# A helical minibinder on a bacterial isochorismatase-like protein

The binder covers a surface made largely of loops on its target, a bacterial isochorismatase-like domain-containing protein. This surface offers exposed backbone groups, small nonpolar side chains and a helical patch bearing a tryptophan. All structures and binding effects described here are computed, and none has been measured.

Target sequence: MNALMVIDLLKDFLEPQGALYCGEAARQIIPFVTAKVTEFRQKEQPVIFIMDAHQKDDLEFNRFPVHCLAGSWGAELIDDLADQAEEYALAKKIFKQRYSGFYGTPLAENLRELAPEEVQVVGVCTNICVLYTVEELCNRDYKVVVYRQGVASFDLQAHNWALAQMESVLGTNVL

Starting binder, 65 residues: MSEHRRESLAEEMELQIENLRRMGASEEQLRELEALYQEFKATGDAEVAQRFKALHMRYFQEARR

Co-folded model of the target and the binder:
Amino acid sequence: MNALMVIDLLKDFLEPQGALYCGEAARQIIPFVTAKVTEFRQKEQPVIFIMDAHQKDDLEFNRFPVHCLAGSWGAELIDDLADQAEEYALAKKIFKQRYSGFYGTPLAENLRELAPEEVQVVGVCTNICVLYTVEELCNRDYKVVVYRQGVASFDLQAHNWALAQMESVLGTNVL
Amino acid sequence: MSEHRRESLAEEMELQIENLRRMGASEEQLRELEALYQEFKATGDAEVAQRFKALHMRYFQEARR
């Protein structure tokens, strides 16, 4: 049994009006991500949505503009994924306030319960939340796949560097 | 633009200005952003929101340095 991890496919990152919009090129991952979620649903395999959800006094806002406020439009999944996240019995939402999906969340416990043979990863941004979550997946000895067509960043150089880092240093399978 | 999105965006703009003030932005920078915020509140114009976002990002990066 495999698990799919979908990181920060949120309106603030992927909609043009979003507070930290990653650009039109980043939106190009959406068809691949939607297809992968559908594939996992058809195989009755778990899908974990990792979702930025900040309080308005979050100290992270010293490093990034205010974004993904809990309960706001910007913290919602993009419309392409919203219905699947709500309707699929093996879909789970995990809300985070930092870069890694593990930090301050029940993700580690949830993954131990699922005991996946492989964790497949898509999402944004490749060099931030994706990278730091993948690092913690690798620290826990999970077999990790990252899909090139399913990850993006606003910074192409950082994106390419992060993929190389995941492959050469973290030992992930970058497909 | 949905009512939910418009309300969320107005709250966000206010918080962006408050956060930038705390980070030490100049009075002139804050007044420019406040003017766009008030224009968005009056019109709901998506283009005004885009101008706010671009200008705020520039001043945020300057303040962070």

The binder's first and third helices face the target's Pro16–Leu20 loop, its Phe61–Val66 segment and its Trp73. Each mutant carries one replacement and is compared with the parent sequence, the best design up to that point.

## Contacts around the target's Pro65

Arginine in place of Met57, in the binder's third helix, gives a poorer predicted binder. Methionine rests against the target's Pro65, whereas arginine finds no lasting partner, and the binder's Gln50 loses its hydrogen bond to the backbone of the target's Pro16. In this setting, a nonpolar contact appears to be given up for nothing in return.

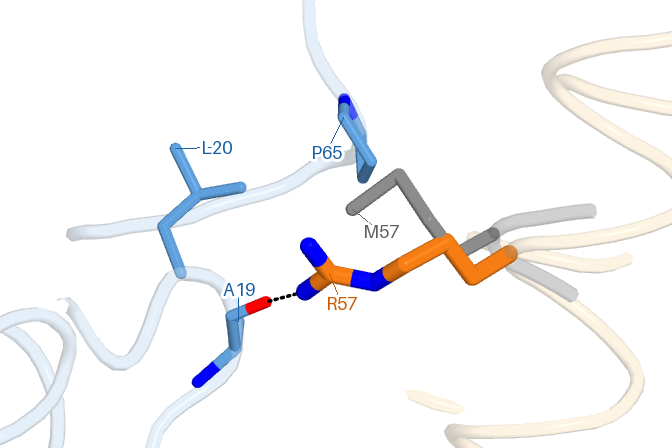
Arginine in place of Met57 near the target's Ala19, Leu20 and Pro65, with the old side chain gray, the new one orange and target residues blue. Only one of the repeated predictions is pictured each time, with dashes for its possible hydrogen bonds; the discussion ignores those that don't recur across predictions.

With tryptophan in place of Asn19, in the first helix, the mutant is a poorer predicted binder. Asparagine hydrogen-bonds to the backbone of the target's Phe61 and touches Val66. The indole lies against both residues but makes no such bond, and the binder's Arg22, Gln50 and Lys53 also lose hydrogen bonds. Added contact with the target's Leu69, Ser72 and Trp73 apparently cannot make up for these polar losses.

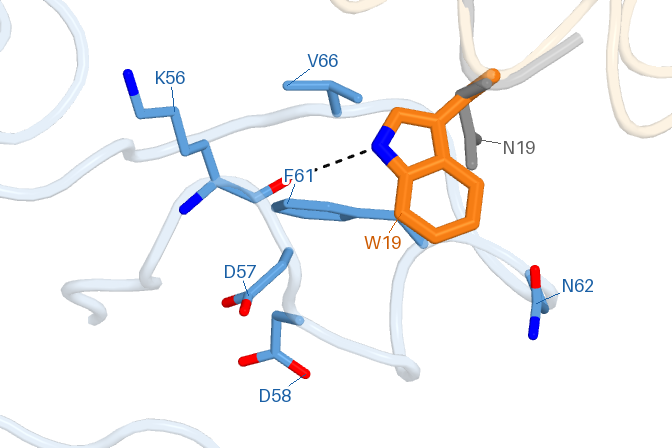
Tryptophan in place of Asn19, with target residues including Phe61, Asn62 and Val66.

Glutamine in place of Arg64, near the end of the third helix, leaves predicted binding about the same. Arginine leans on the target's Arg63 and hydrogen-bonds to its backbone. Glutamine keeps that bond and reaches the backbone of Asn62, although the binder's Gln50 again lets go of the target's Pro16. A neutral polar group seems to serve as well as a charge here, and the parent sequence is retained.

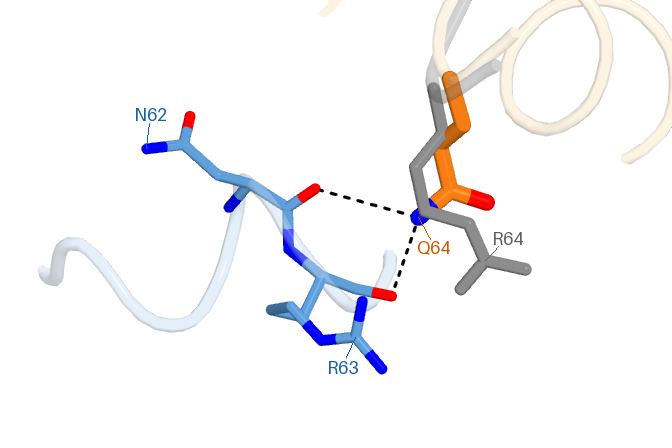
Glutamine in place of Arg64, beside the target's Asn62 and Arg63.

## The face and edge of the Phe61–Val66 segment

Serine in place of Phe60 makes a much poorer predicted binder. From the third helix, the phenyl ring spreads over the target's Arg63, Phe64 and Pro65. With serine, the binder cannot be placed reliably on the target, so the new contacts are unknown. A small hydroxyl side chain would presumably leave most of that surface uncovered.

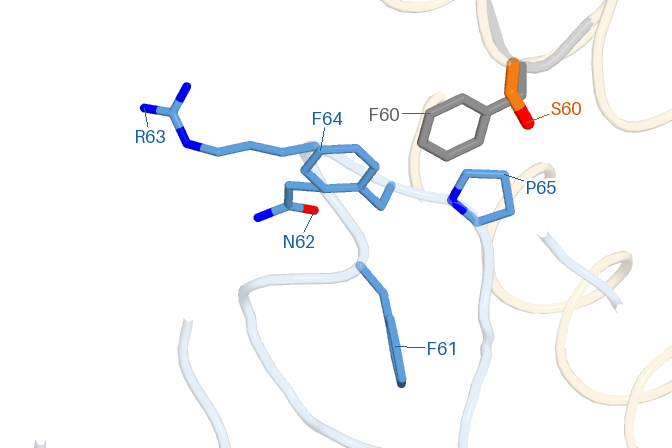
Serine in place of Phe60, laid onto the parent sequence's pose, with the target's Phe61 through Pro65.

The mutant with leucine in place of Gln16 is a far poorer predicted binder. This first-helix glutamine touches the target's Pro65 and Val66 and hydrogen-bonds to the Val66 backbone. The mutant has no dependable modelled position, but a leucine side chain cannot form hydrogen bonds, which suggests that the amide matters.

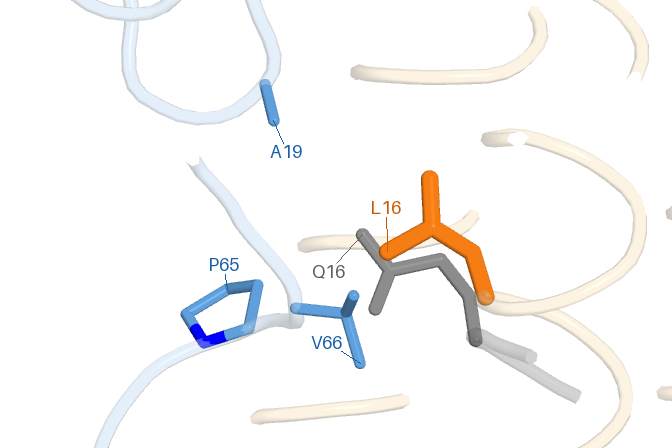
Leucine in place of Gln16, near the target's Ala19, Pro65 and Val66.

Histidine in place of Gln16 also yields a much poorer predicted binder. It still touches the target's Val66, but both the backbone hydrogen bond and the Pro65 contact disappear. Polarity alone seems insufficient: a rigid imidazole probably cannot present its nitrogens where the flexible glutamine puts its amide.

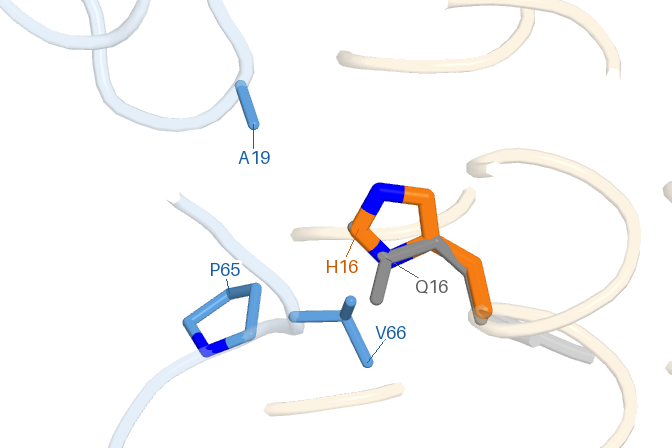
Histidine in place of Gln16, with the target's Ala19, Pro65 and Val66.

Tyrosine in place of Arg64 produces a poorer predicted binder. The ring settles against the target's Asn62 and Arg63 without arginine's bond to the Arg63 backbone. Farther off, the binder's Ser8 and Gln50 lose their hydrogen bonds to the target's Trp73 and Pro16, so the cost may lie partly away from the replacement.

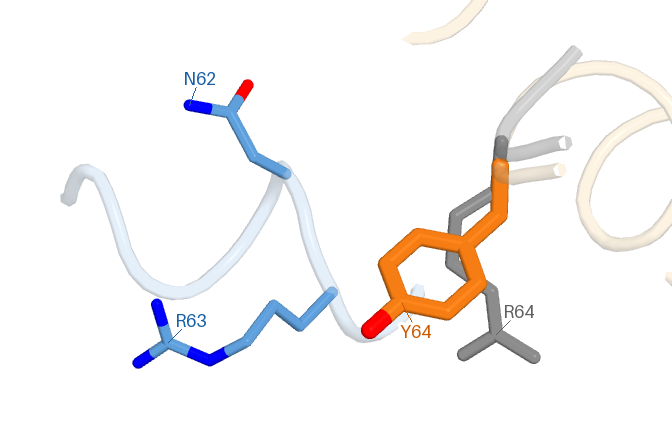
Tyrosine in place of Arg64, next to the target's Asn62 and Arg63.

With asparagine in place of Phe60, the design is a far poorer predicted binder. Its position on the target is too uncertain to assign contacts. Asparagine is larger than serine, but its polar amide is an unlikely substitute for a broad ring lying across the target's Arg63, Phe64 and Pro65.

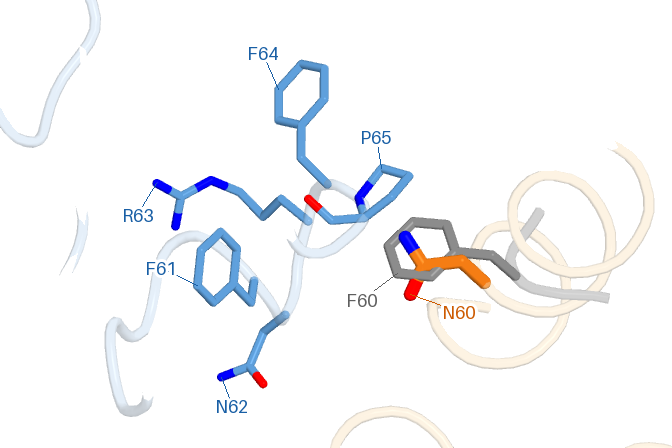
Asparagine in place of Phe60, with the target's Phe61 through Pro65.

## The Trp73 patch and the segment around Phe64

Isoleucine in place of Ser8, in the first helix, gives a poorer predicted binder. Serine hydrogen-bonds to the backbone of the target's Trp73, while isoleucine only rests against that residue. The binder's His4 also loses its bond to the target's Glu76, and its Leu15 leaves Val66. Even beside a tryptophan, a small hydroxyl appears more useful than branched nonpolar bulk.

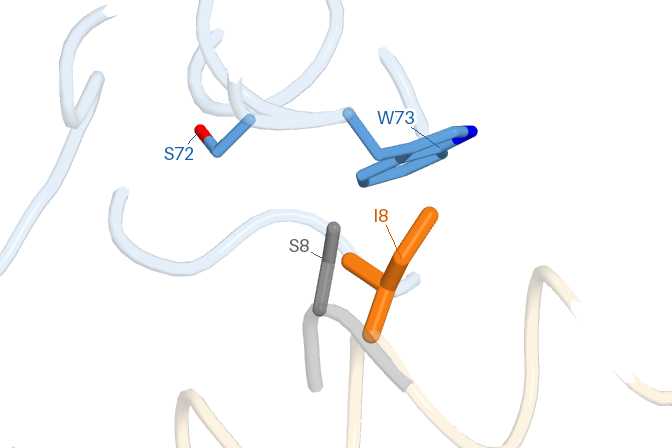
Isoleucine in place of Ser8, beside the target's Ser72 and Trp73.

Leucine in place of Phe60 makes a much poorer predicted binder. Again no trustworthy arrangement of the complex emerges, and the starting design remains the parent sequence. Since leucine is itself hydrophobic, the target's Arg63–Pro65 surface probably needs the size or flatness of the ring. Aromatic faces commonly pair well with proline.

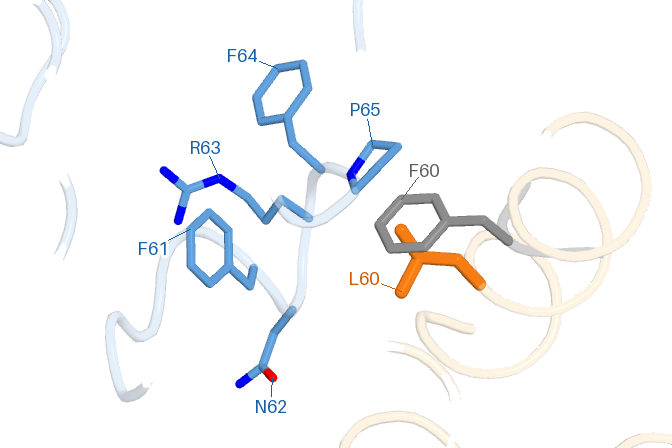
Leucine in place of Phe60, with the target's Phe61 through Pro65.

Glutamine in place of Asn19 gives a better predicted binder. It keeps asparagine's hydrogen bond to the target's Phe61 backbone, adds bonds to the backbones of Phe64 and Val66, and touches Pro65 as well as Val66. The extra methylene seems to bring the amide within reach of groups that neither asparagine nor tryptophan engages in this way.

Elsewhere, the binder's Ser8, Leu9 and Ala49 gain contact with the target's Ser72, Trp73 and Gln17, respectively, while its Arg22, Gln50 and Lys53 lose hydrogen bonds. Those same residues lose bonds in the tryptophan mutant, which points to the bonding at position 19 as the difference. This mutant becomes the parent sequence.

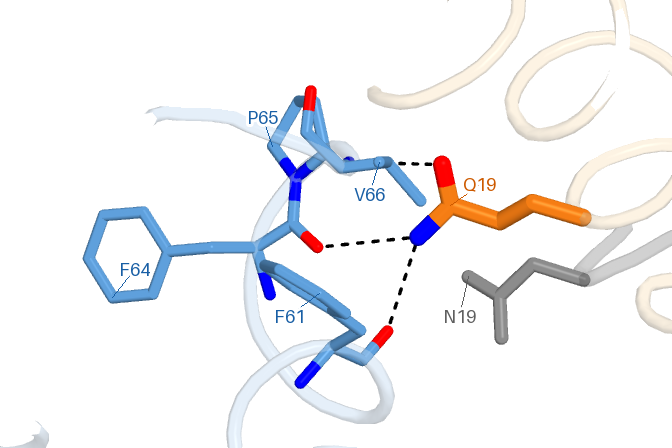
Glutamine in place of Asn19, with the target's Phe61, Phe64, Pro65 and Val66.

Tyrosine in place of Arg64, now alongside Gln19, is neither a better nor a poorer predicted binder to any clear degree. It again trades the bond to the target's Arg63 backbone for side-chain contact, and the binder's His4 and Leu15 lose some contacts. This time Ser8 loses no hydrogen bond, which may explain the milder effect. The parent sequence keeps Arg64.

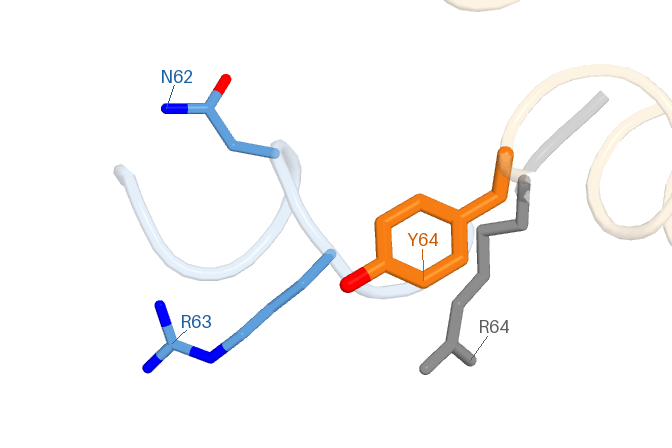
Tyrosine in place of Arg64 in the Gln19 design, beside the target's Asn62 and Arg63.

## The Pro16–Leu20 loop and the neighboring Val66

With arginine in place of Met57 in the Gln19 design, the mutant is a better predicted binder. Methionine here touches the target's Leu20 and Pro65. Arginine leaves Pro65, lies along Ala19 and Leu20, and hydrogen-bonds to the backbones of Gly18 and Ala19, while the binder's His4 and Ser8 give up some contact around the target's Ser72 and Trp73.

A guanidinium group suits exposed carbonyl oxygens, yet the same replacement finds no partner in the starting design. Gln19 may seat the binder so that the loop comes within reach. The new parent sequence carries both Gln19 and Arg57.

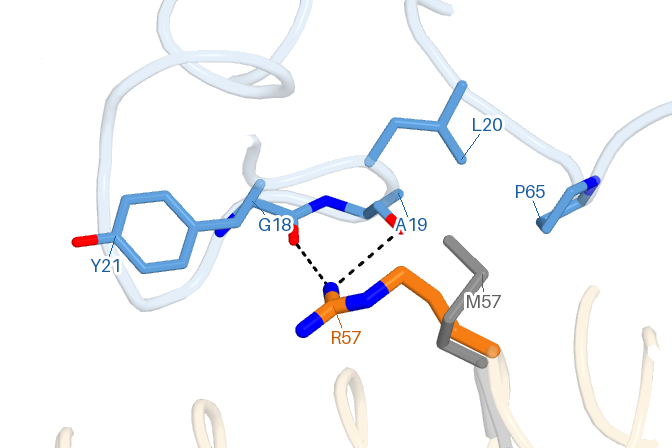
Arginine in place of Met57 in the Gln19 design, with the target's Gly18 through Tyr21 and Pro65.

Glutamate in place of Ala49, in the third helix, yields a far poorer predicted binder. Both side chains touch the target's Gln17, so the local contact explains little. In the first helix, however, His4 loses its bond to the target's Glu76, and Ser8 loses its hold on Trp73. The larger, charged residue may shift the binder as a whole.

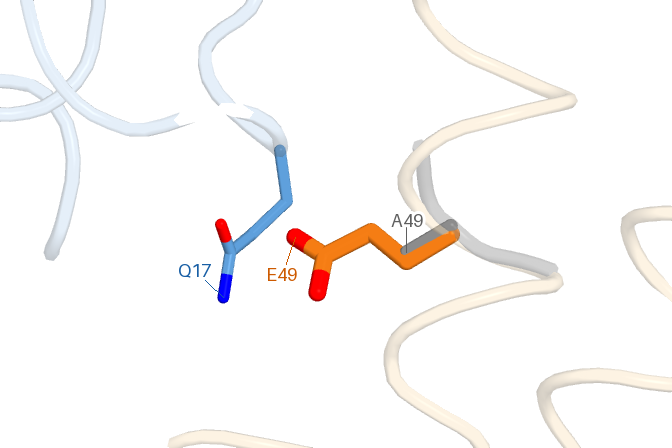
Glutamate in place of Ala49, beside the target's Gln17.

Leucine in place of Gln16, made in the current parent sequence, is again a much poorer predicted binder. Here leucine is modelled against the target's Pro65 and Val66, but the Val66 backbone bond is gone. The binder's Arg57 slips off the target's Leu20, and new contacts from its Lys53 to Gln17 and Ala19 do not compensate. As with histidine, touching Val66 seems no substitute for bonding to it.

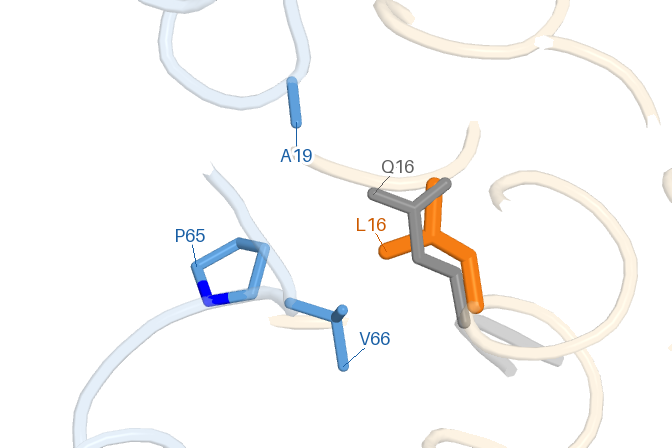
Leucine in place of Gln16 in the Gln19 and Arg57 design, near the target's Ala19, Pro65 and Val66.

Glycine in place of Ala49 gives a poorer predicted binder. Without the methyl group, contact with the target's Gln17 almost vanishes. The binder's Ala46 exchanges its own contact with Gln17 for a backbone hydrogen bond, and its Gln50 now touches that residue. Alanine probably fills a small space well, and it also favors a helix more than glycine does.

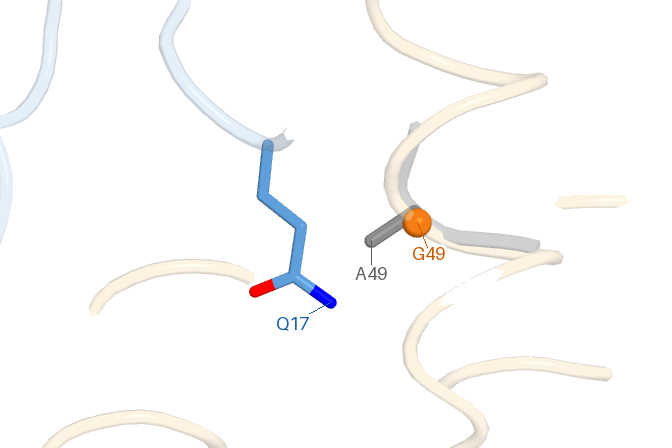
Glycine in place of Ala49, beside the target's Gln17.

Alanine in place of Lys53, in the third helix, makes a far poorer predicted binder. Lysine lies against the target's Gly18, whereas alanine touches Gln17 instead. The binder's Arg5 trades its bond to Gln17 for a salt bridge with the target's Glu76, but also approaches the like charge of Lys11, and the binder's His4 and Ser8 lose contacts. The long lysine chain may help keep both helices in register.

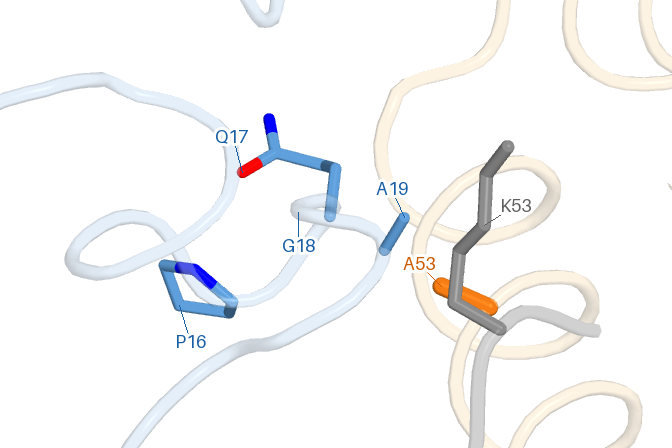
Alanine in place of Lys53, with the target's Pro16 through Ala19.

## The whole interface

The best design carries glutamine in place of Asn19 and arginine in place of Met57. It is a far better predicted binder than the starting design, and its interface is modelled with confidence.

Final binder: MSEHRRESLAEEMELQIEQLRRMGASEEQLRELEALYQEFKATGDAEVAQRFKALHRRYFQEARR

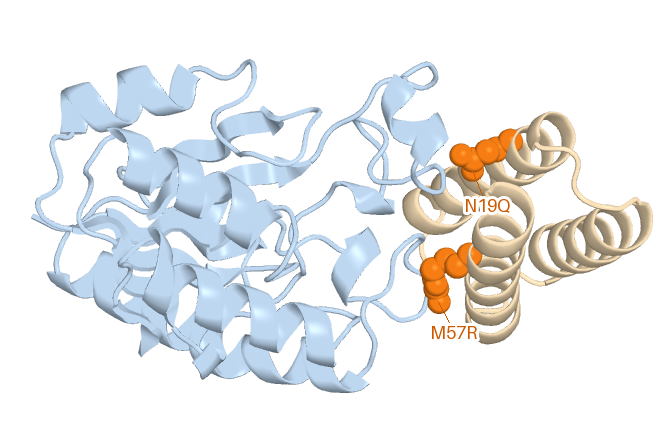
The final complex, with the target pale blue, the binder pale orange and the replaced side chains Gln19 and Arg57 as orange spheres.

The predictions favor a binder that hydrogen-bonds to this target's exposed backbone while covering the surface around Pro65. Glutamines at binder positions 16 and 19 supply amides of suitable reach to the Phe61–Val66 segment, and phenylalanine at 60 supplies a broad ring. At the Pro16–Leu20 loop, the preferred binder residues are a small alanine at 49, a long lysine at 53 and, when Gln19 is present, arginine at 57. The binder's Ser8 bonds to the target's Trp73 backbone, while position 64 is more tolerant, accepting glutamine and, in one setting, tyrosine without gain.

The predictions disfavor smaller side chains at binder positions 53 and 60, glycine or glutamate at 49, and trading the backbone hydrogen bonds at 8, 16 or 19 for side chains that merely touch the target.